# Side-chain replacements in a minibinder against a TusA-related sulfurtransferase

The target is a TusA-related sulfurtransferase from Clostridiaceae, and the chain used here may be a single domain of the protein.

Target sequence: MAKIDVRGMSCPQPILMTKNAIKSSPKNIEVLVDDNTARNNVSRFLQNQGYKLTVKNMDEESLIYGEK

The site combines loops and helices. The target's loops contribute G8 to P12, D34 and D35, while its helices supply Q13 to L16, K19, T37, A38, N41, R44, F45, N48 and Q49. The binder is an 88-residue helical protein that faces this surface with its second and third helices.

Starting binder sequence: SKMREELIKEAEKGIEALKKARKEGKSKKEAFRIYKEATSPAEELFGKILDAIANADEETREAYEILMDEMLRIMREGLKEAERILSQ

The predicted pose of the binder on its target:
Amino acid sequence: MAKIDVRGMSCPQPILMTKNAIKSSPKNIEVLVDDNTARNNVSRFLQNQGYKLTVKNMDEESLIYGEK
Amino acid sequence: SKMREELIKEAEKGIEALKKARKEGKSKKEAFRIYKEATSPAEELFGKILDAIANADEETREAYEILMDEMLRIMREGLKEAERILSQ
């Protein structure tokens, strides 16, 4: 289980942290984002890596769950 | 390549906008926001590369993934320079 918080980070840090977190090929990953662009790009990146995603959108942040 | 040149130019423009904002008396936070706005086209282009990877066959996918890594490196170096300037 990998779990990262990339709120407040600017491109490209959300992707770089996510890429690093999945180096061990975890079955589950959770990413907390506070920006629509980061949410979309992290989601696209994780889908490209084979994760099935569930995204919970909240007022000012989103929680991305990935499972493979 | 043309895409790499465009990314470097965007990073340079972002750094110049950051420096100008600080010279004009804007706060570090405001100057960084201006940097992010100036470099947002690179972030949009990165999203398009991710979409291309999603739709590519295996050989084309590998080529786009190499390009993605190059883009990440260029953007990371630009961010590190912006942070260095703001730490002065």
């Amino acid at each position: 289980m990998a779990k990262i918080d990339v709120r407040g980070m600017s491109c490209p840090q959300p992707i770089l942290m996510t890429k690093n977190a999945i180096k061990s090929s975890p079955k589950n990953i959770e990413v907390l984002v506070d920006d629509n662009t980061a949410r979309n790009n992290v989601s696209r990146f994780l889908q490209n890596q084979g994760y099935k995603l569930t995204v919970k959108n909240m007022d000012e942040e989103s929680l991305i769950y990935g499972e493979k | 390549s043309k895409m790499r040149e465009e990314l470097i130019k965007e990073a340079e423009k972002g750094i110049e906008a950051l420096k100008k904002a600080r010279k004009e008396g804007k706060s570090k936070k405001e100057a960084f926001r201006i940097y992010k706005e100036a470099t947002s086209p690179a972030e949009e282009l990165f999203g398009k590369i991710l979409d291309a990877i999603a739709n590519a066959d295996e050989e084309t996918r590998e080529a786009y993934e190499i390009l993605m890594d190059e883009m990440l490196r260029i953007m990371r170096e630009g961010l590190k320079e912006a942070e260095r300037i703001l730490s002065q």

All structures and effects here are computed, not measured, and each effect comes from comparing predicted interfaces. Every variant is built on, and judged against, the current lead, which at first is the starting design.

## D to R at position 51 and M to Y at position 68

The binder's D51, in helix 2, forms a salt bridge with the target's R44, and its M68, in helix 3, rests against the target's F45. Replacing them with arginine and tyrosine is predicted to destabilize the complex severely, and neither change is kept.

Y68 still meets F45, but R51 brings a positive charge close to R44. The binder's F46 gains the target's C11, while its I53 and R61 both lose the target's N48. Charge repulsion and the bulk of the tyrosine are plausible causes, although the pair cannot be separated.

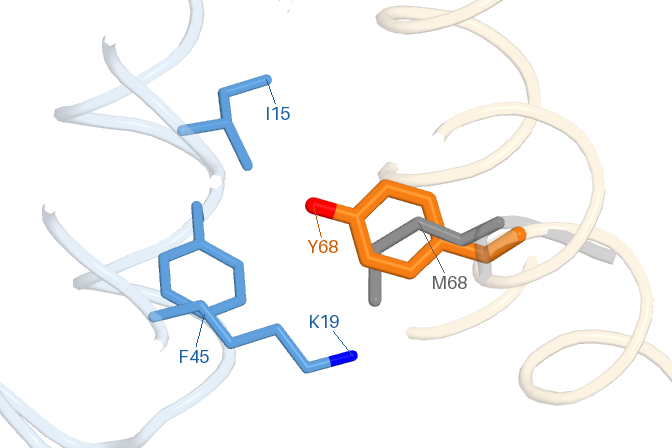
M to Y at binder position 68 beside the target's I15, K19 and F45, with the old side chain in gray, the new one in orange and target residues in blue. Dashes in these pictures mark polar contacts in a single prediction; a bond that most other predictions lack is treated as absent in the text.

## R to H at position 76

In helix 3, the binder's R76 lies against the target's L16. The histidine variant comes out ahead in the prediction and becomes the current lead.

H76 keeps the L16 contact and also reaches the target's P12. This nonpolar patch may accommodate a compact, mostly uncharged side chain more readily than a long, charged one.

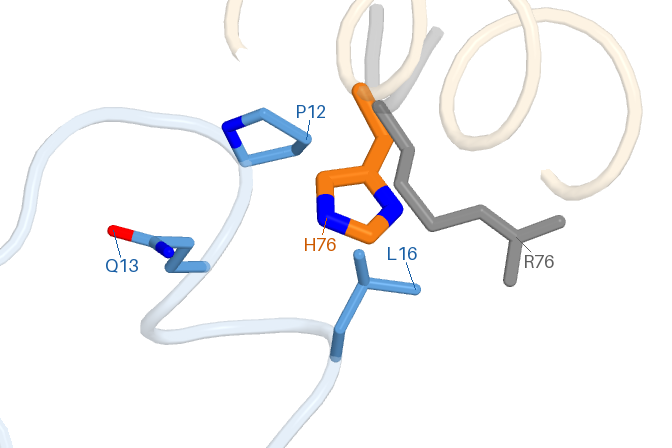
R to H at binder position 76, with the target's P12, Q13 and L16.

## I to V at position 53

The binder's I53, in helix 2, contacts the target's N48. Shortening it to valine makes the modelled interaction weaker, so isoleucine stays.

V53 still touches N48, and the contacts alone do not explain the loss. With one carbon fewer, valine may fill the space less completely.

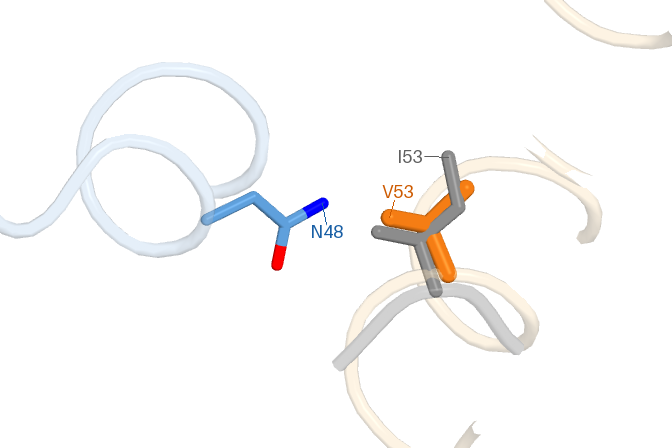
I to V at binder position 53, next to the target's N48.

## A to G at position 54

The neighboring binder residue, A54, only grazes the target's N48. Its replacement with glycine is computed to be favorable and is carried forward alongside H76.

G54 makes equally faint contact, so no new interaction accounts for the gain. Glycine usually costs helix stability, but here the missing methyl group or added backbone freedom may let the helix settle against the target.

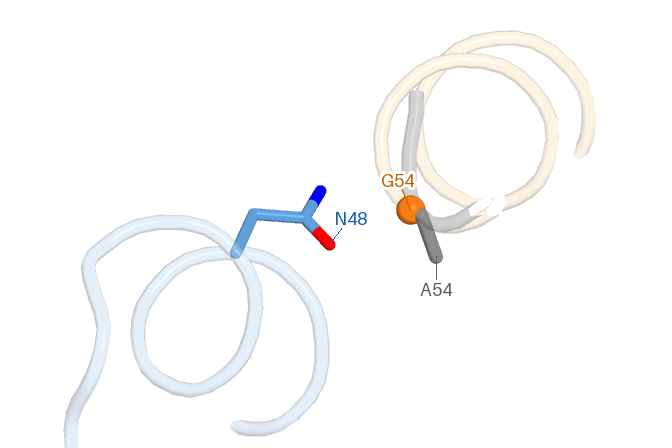
A to G at binder position 54, next to the target's N48.

## D to E at position 57

D57 lies in a binder loop and has no persistent contact with the target. The glutamate variant scores level with the current lead and is not adopted.

E57 also stays clear of the target. Keeping the charge while lengthening an unengaged side chain presumably changes little.

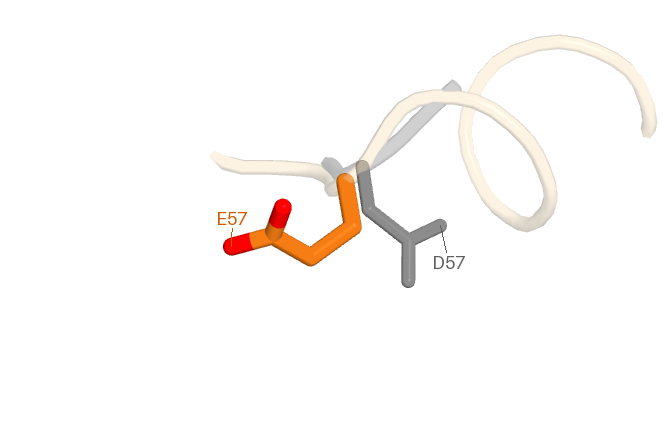
D to E at binder position 57, with no target residue near enough to draw.

## L to Y at position 50 and M to W at position 68

The binder's L50, in helix 2, nestles among the target's N41, R44 and F45 and makes a backbone hydrogen bond to N48. Its M68 also contacts F45. With tyrosine and tryptophan in their places, the variant scores far below the current lead and is discarded.

The prediction no longer places the binder reliably, so no new contacts can be described. Two large rings probably crowd the space around F45, though either replacement could be mainly responsible.

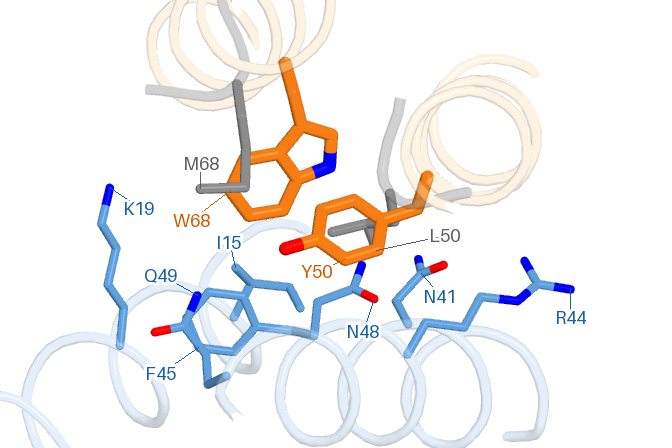
L to Y at binder position 50 and M to W at position 68, with target residues including N41, R44, F45 and N48.

## K to P at position 2

The binder's K2, at the start of helix 1, does not engage the target. Proline leaves the modelled interaction essentially unchanged, and the current lead keeps lysine.

P2 is likewise outside the interface. Proline disrupts the middle of a helix but is often tolerated in the first turn, which may explain the lack of effect.

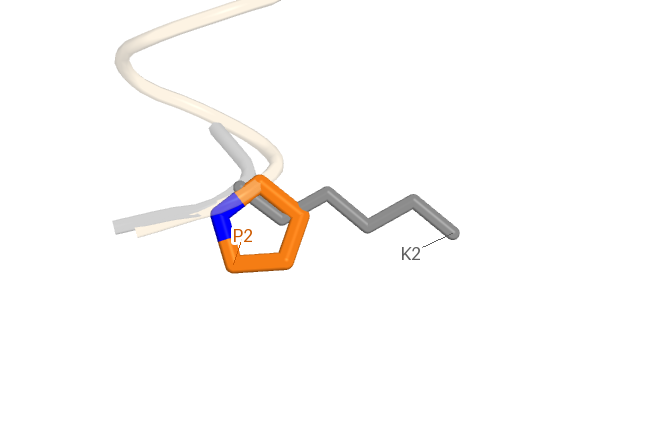
K to P at binder position 2, with no target residue in range.

## I to R at position 66

I66 belongs to the binder's third helix but makes no lasting contact with the target. Arginine is computed to be neither favorable nor unfavorable and is not retained.

R66 finds no target partner either. Even a switch from nonpolar to charged seems to matter little when the side chain takes no part in the interface.

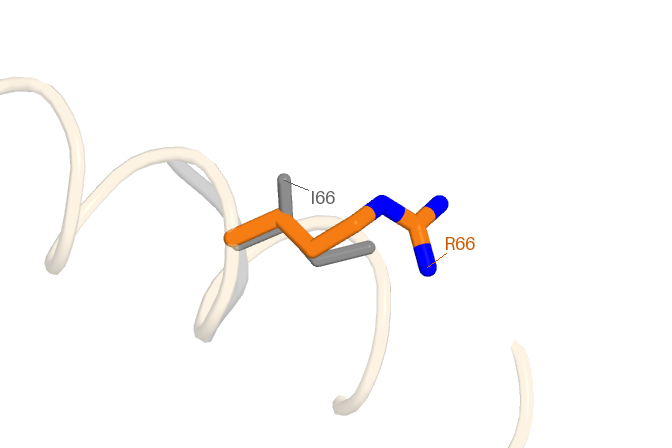
I to R at binder position 66, with no target residue close by.

## F to E at position 32

The binder's F32, in helix 2, leans on the target's loop residue S10. Glutamate is predicted to destabilize the complex, so phenylalanine remains.

E32 only brushes S10. Elsewhere, the binder's M75 picks up the target's C11, and its E43 sits near the like-charged target residue D35. The ring probably covers the loop in a way glutamate cannot, and extra negative charge may be unwelcome near an acidic part of the site.

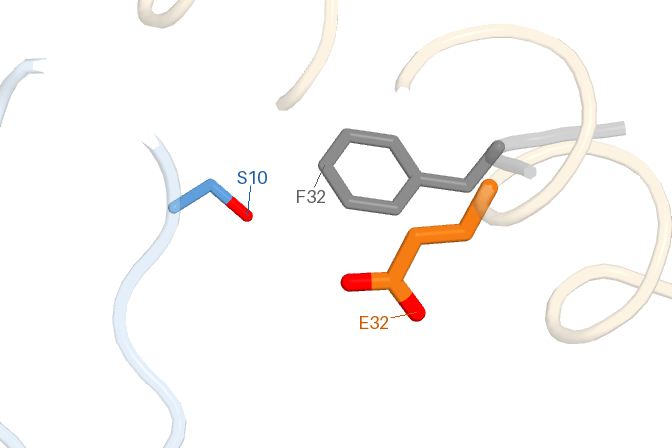
F to E at binder position 32, beside the target's S10.

## E to M at position 65 and L to F at position 79

Both positions lie in the binder's third helix, where E65 lightly touches the target's Q49 and L79 contacts S10 and Q13. The variant with methionine and phenylalanine comes out far behind in the prediction and is dropped.

M65 remains marginal to Q49, while F79 meets P12 and Q13 and no longer S10. A rigid ring may fit this loop poorly, but a cost from the methionine cannot be excluded.

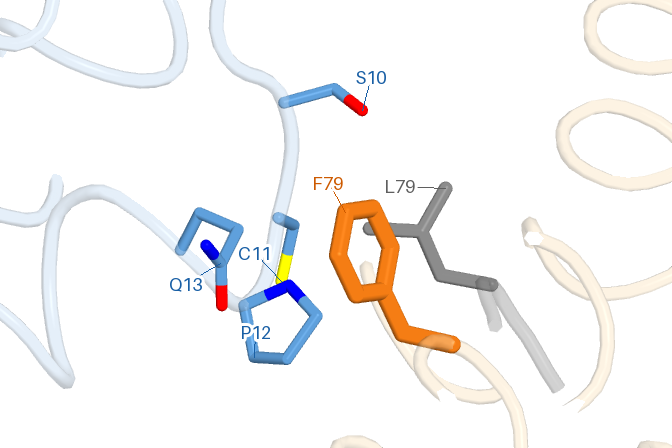
L to F at binder position 79, with the target's S10, C11, P12 and Q13.

## L to I at position 79

This variant changes only the binder's L79, which lies against the target's S10 and Q13. Isoleucine is computed to be unfavorable, and leucine is retained.

I79 merely skims the target's C11, P12 and Q13, although the binder's L72 gains contact with P12. The two side chains are isomers, so shape is the likely issue: branching nearer the backbone seems to put the bulk where it meets the loop less well.

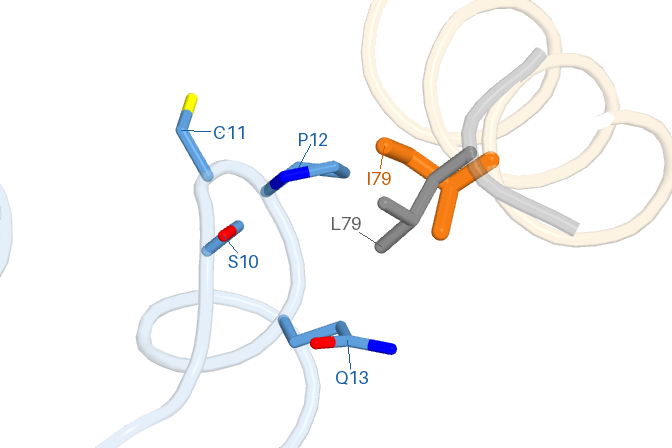
L to I at binder position 79, facing the target's S10 to Q13.

## L to N at position 50

The binder's L50, in contact with the target's N41, R44 and F45, is replaced here by asparagine alone. The modelled interaction gets weaker, and the current lead stands.

N50 hydrogen-bonds to the backbone of N41 and preserves both the R44 contact and the backbone bond to N48. The binder's M75 also gains the target's C11. However, neither N50 nor the binder's M68 now contacts F45, which suggests that a new hydrogen bond does not repay the loss of nonpolar cover over this ring.

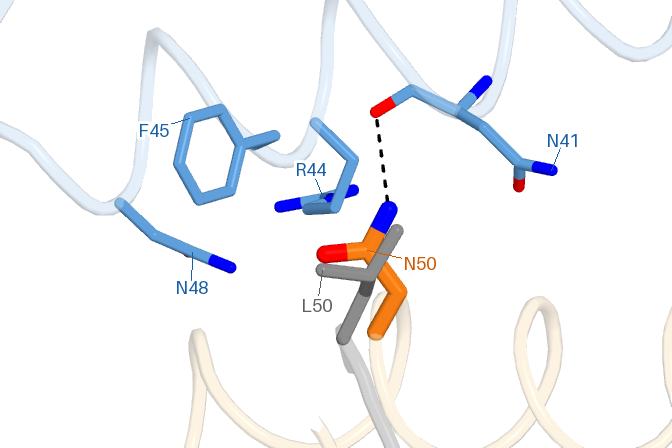
L to N at binder position 50, among the target's N41, R44, F45 and N48.

## D to S at position 51

The binder's D51 rests against the target's R44 and pairs with its charge. With serine there, the variant scores about the same as the current lead, which keeps aspartate.

S51 hydrogen-bonds to R44, so a neutral polar partner appears sufficient. The earlier failure of the variant carrying R51 is therefore unlikely to reflect the missing salt bridge alone.

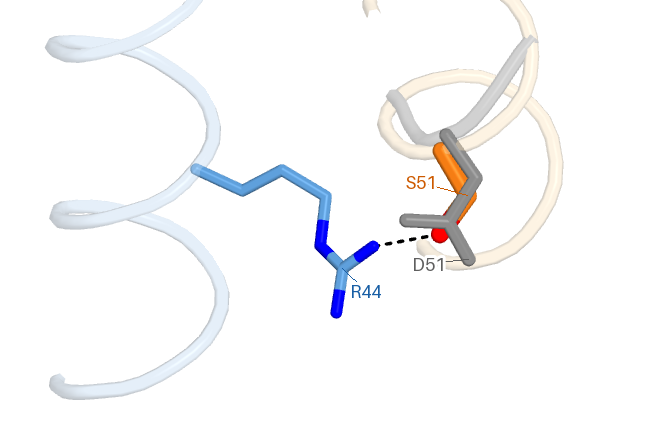
D to S at binder position 51, beside the target's R44.

## L to H at position 79

Histidine now takes the place of the binder's L79, the neighbor of the target's S10 and Q13. This variant comes out behind in the prediction and is set aside.

H79 contacts P12 and Q13, as phenylalanine does, and S10 loses both this position and the binder's F32. Neither a ring nor a differently branched chain seems to reproduce leucine's fit against the loop.

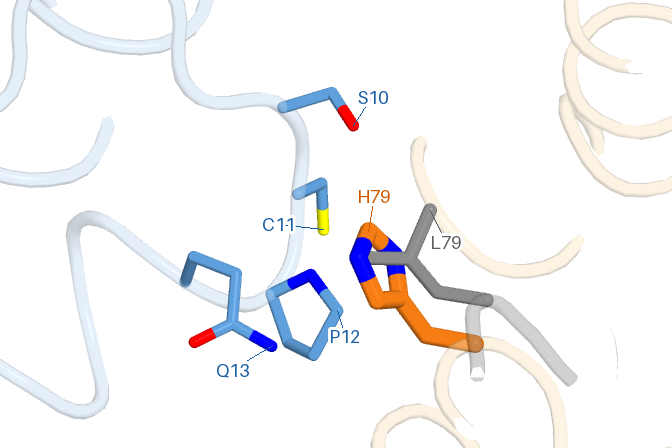
L to H at binder position 79, with the target's S10, C11, P12 and Q13.

## E to K at position 43 and H to A at position 76

The binder's E43, in helix 2, touches the target's C11, while its H76 covers P12 and L16. Lysine and alanine together make no appreciable difference to the prediction, and neither is carried forward.

K43 contacts C11 and T37, whereas A76 has only glancing contact with P12, Q13 and L16. A gain at one position may offset a loss at the other. Alternatively both are tolerant, and the earlier benefit at position 76 owes more to removing arginine than to adding histidine.

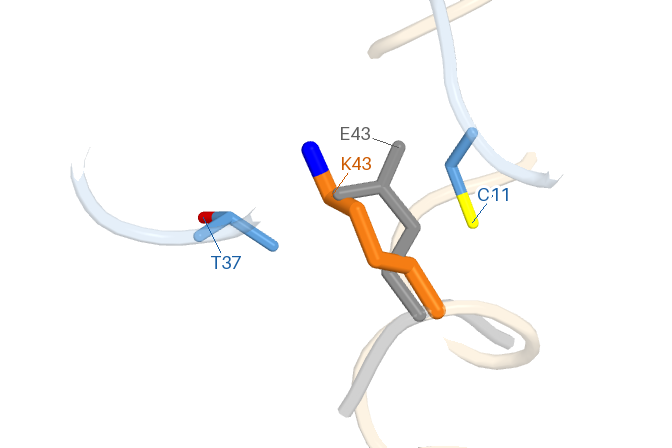
E to K at binder position 43, with the target's C11 and T37.

## S to R at position 40 and G to S at position 78

Neither the binder's S40, in helix 2, nor its G78, in helix 3, holds a regular contact with the target. Introducing arginine and serine is predicted to stabilize the complex, and both enter the current lead.

R40 forms a salt bridge with the target's D35 and a hydrogen bond to T37, while S78 remains unengaged. The binder's E43 gains a backbone hydrogen bond to the target's N41, though it also approaches the like charge of D35. The binder's F46 gains C11, and its L72 loses L16. The new charge pair is the most evident explanation, but serine may help by steadying the helix, and neither replacement is tested alone.

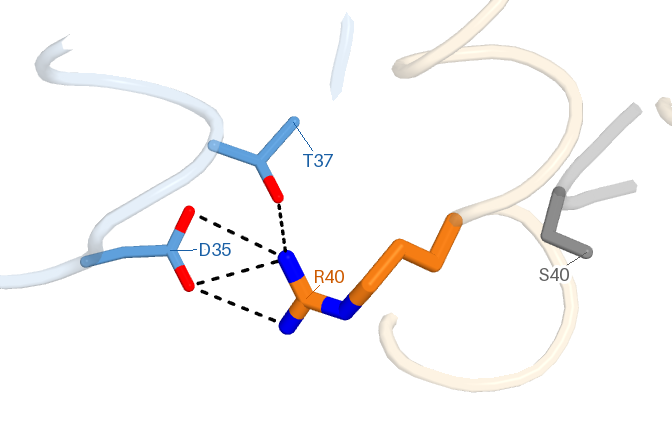
S to R at binder position 40, with the target's D35 and T37.

## E to D at position 43

The binder's E43 now contacts the target's C11 and T37, bonds through the backbone to N41 and lies near D35. Aspartate leaves the modelled interaction about as strong as before, so glutamate stays.

D43 keeps those contacts without the close approach to D35, and the binder's L72 regains L16. In exchange, the binder's R40 loses its hydrogen bond to T37, and its G47 loses backbone bonds to N41 and R44. These shifts may roughly cancel.

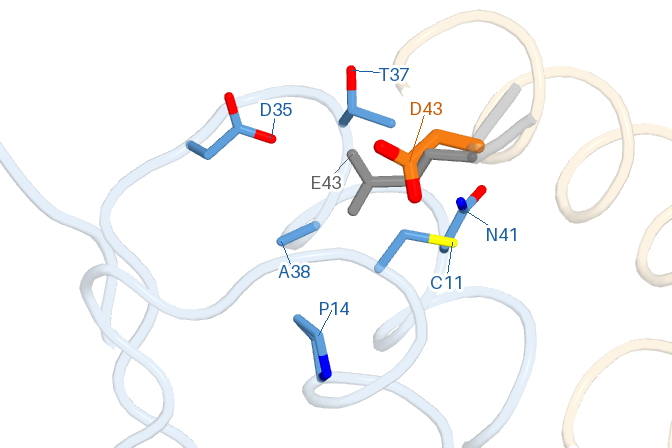
E to D at binder position 43, with target residues including C11, D35, T37 and N41.

## K to Y at position 36

The binder's K36, in helix 2, lies against the target's S10. Tyrosine comes out even in the prediction and is not adopted.

Y36 reaches both M9 and S10, and the binder's L72 again meets L16. Meanwhile, the binder's F32 loses S10, its G47 loses the backbone bond to R44, and its D51 no longer rests against R44. The ring appears to redistribute contact without improving the overall fit.

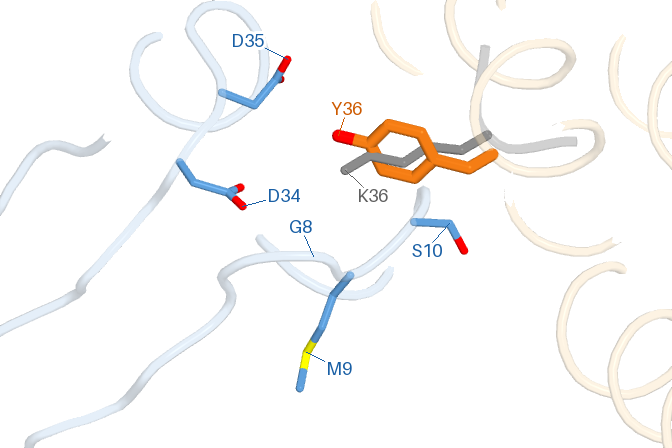
K to Y at binder position 36, with the target's G8, M9, S10, D34 and D35.

## The resulting design and the preferences of the site

The best design overall combines R to H at position 76, A to G at position 54, S to R at position 40 and G to S at position 78. It scores far above the starting design, and its interface is predicted with confidence.

Final binder sequence: SKMREELIKEAEKGIEALKKARKEGKSKKEAFRIYKEATRPAEELFGKILDAIGNADEETREAYEILMDEMLRIMHESLKEAERILSQ

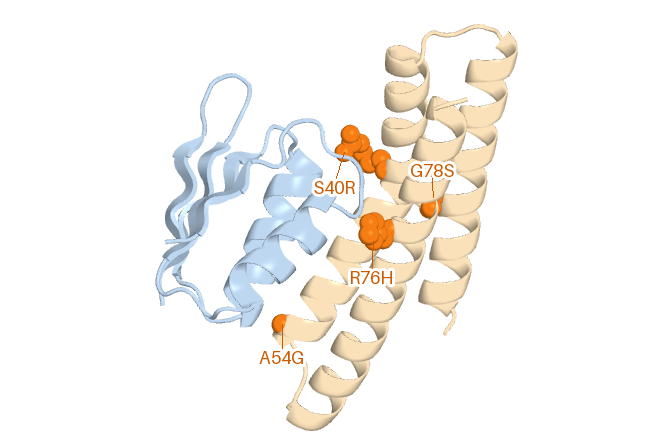
The whole final complex, with the target in pale blue, the binder in pale orange and side chains that differ from the start as orange spheres.

The predictions favor a closely fitted, largely nonpolar interface. On the binder, they prefer leucine at position 50 beside the target's F45, isoleucine at 53 against N48, phenylalanine at 32 over S10, and leucine at 79 against the stretch from S10 to Q13. Methionine at 68 also covers F45, and both variants with an aromatic residue there fare badly, though each carries a second replacement. The binder's F46, L72 and M75 complete the nonpolar surface over the target's C11, P12 and I15, but are never varied.

Around this core, the predictions favor glycine over alanine at binder position 54 and histidine over arginine at 76. They also favor arginine at 40, facing the target's D35, with the caveat that it arrives together with serine at 78. Either aspartate or serine at 51 serves the target's R44. The binder's R61 and D69 supply untested polar links to the target's N48 backbone and K19, while positions 2, 36, 43, 57 and 66 tolerate the replacements tried.

The modelled complexes argue against shortening the binder's I53, replacing its F32 or L50 with polar residues, and putting a ring or isoleucine at 79. Less certainly, they also discourage crowding the target's F45 with large aromatic side chains and placing a positive charge beside its R44.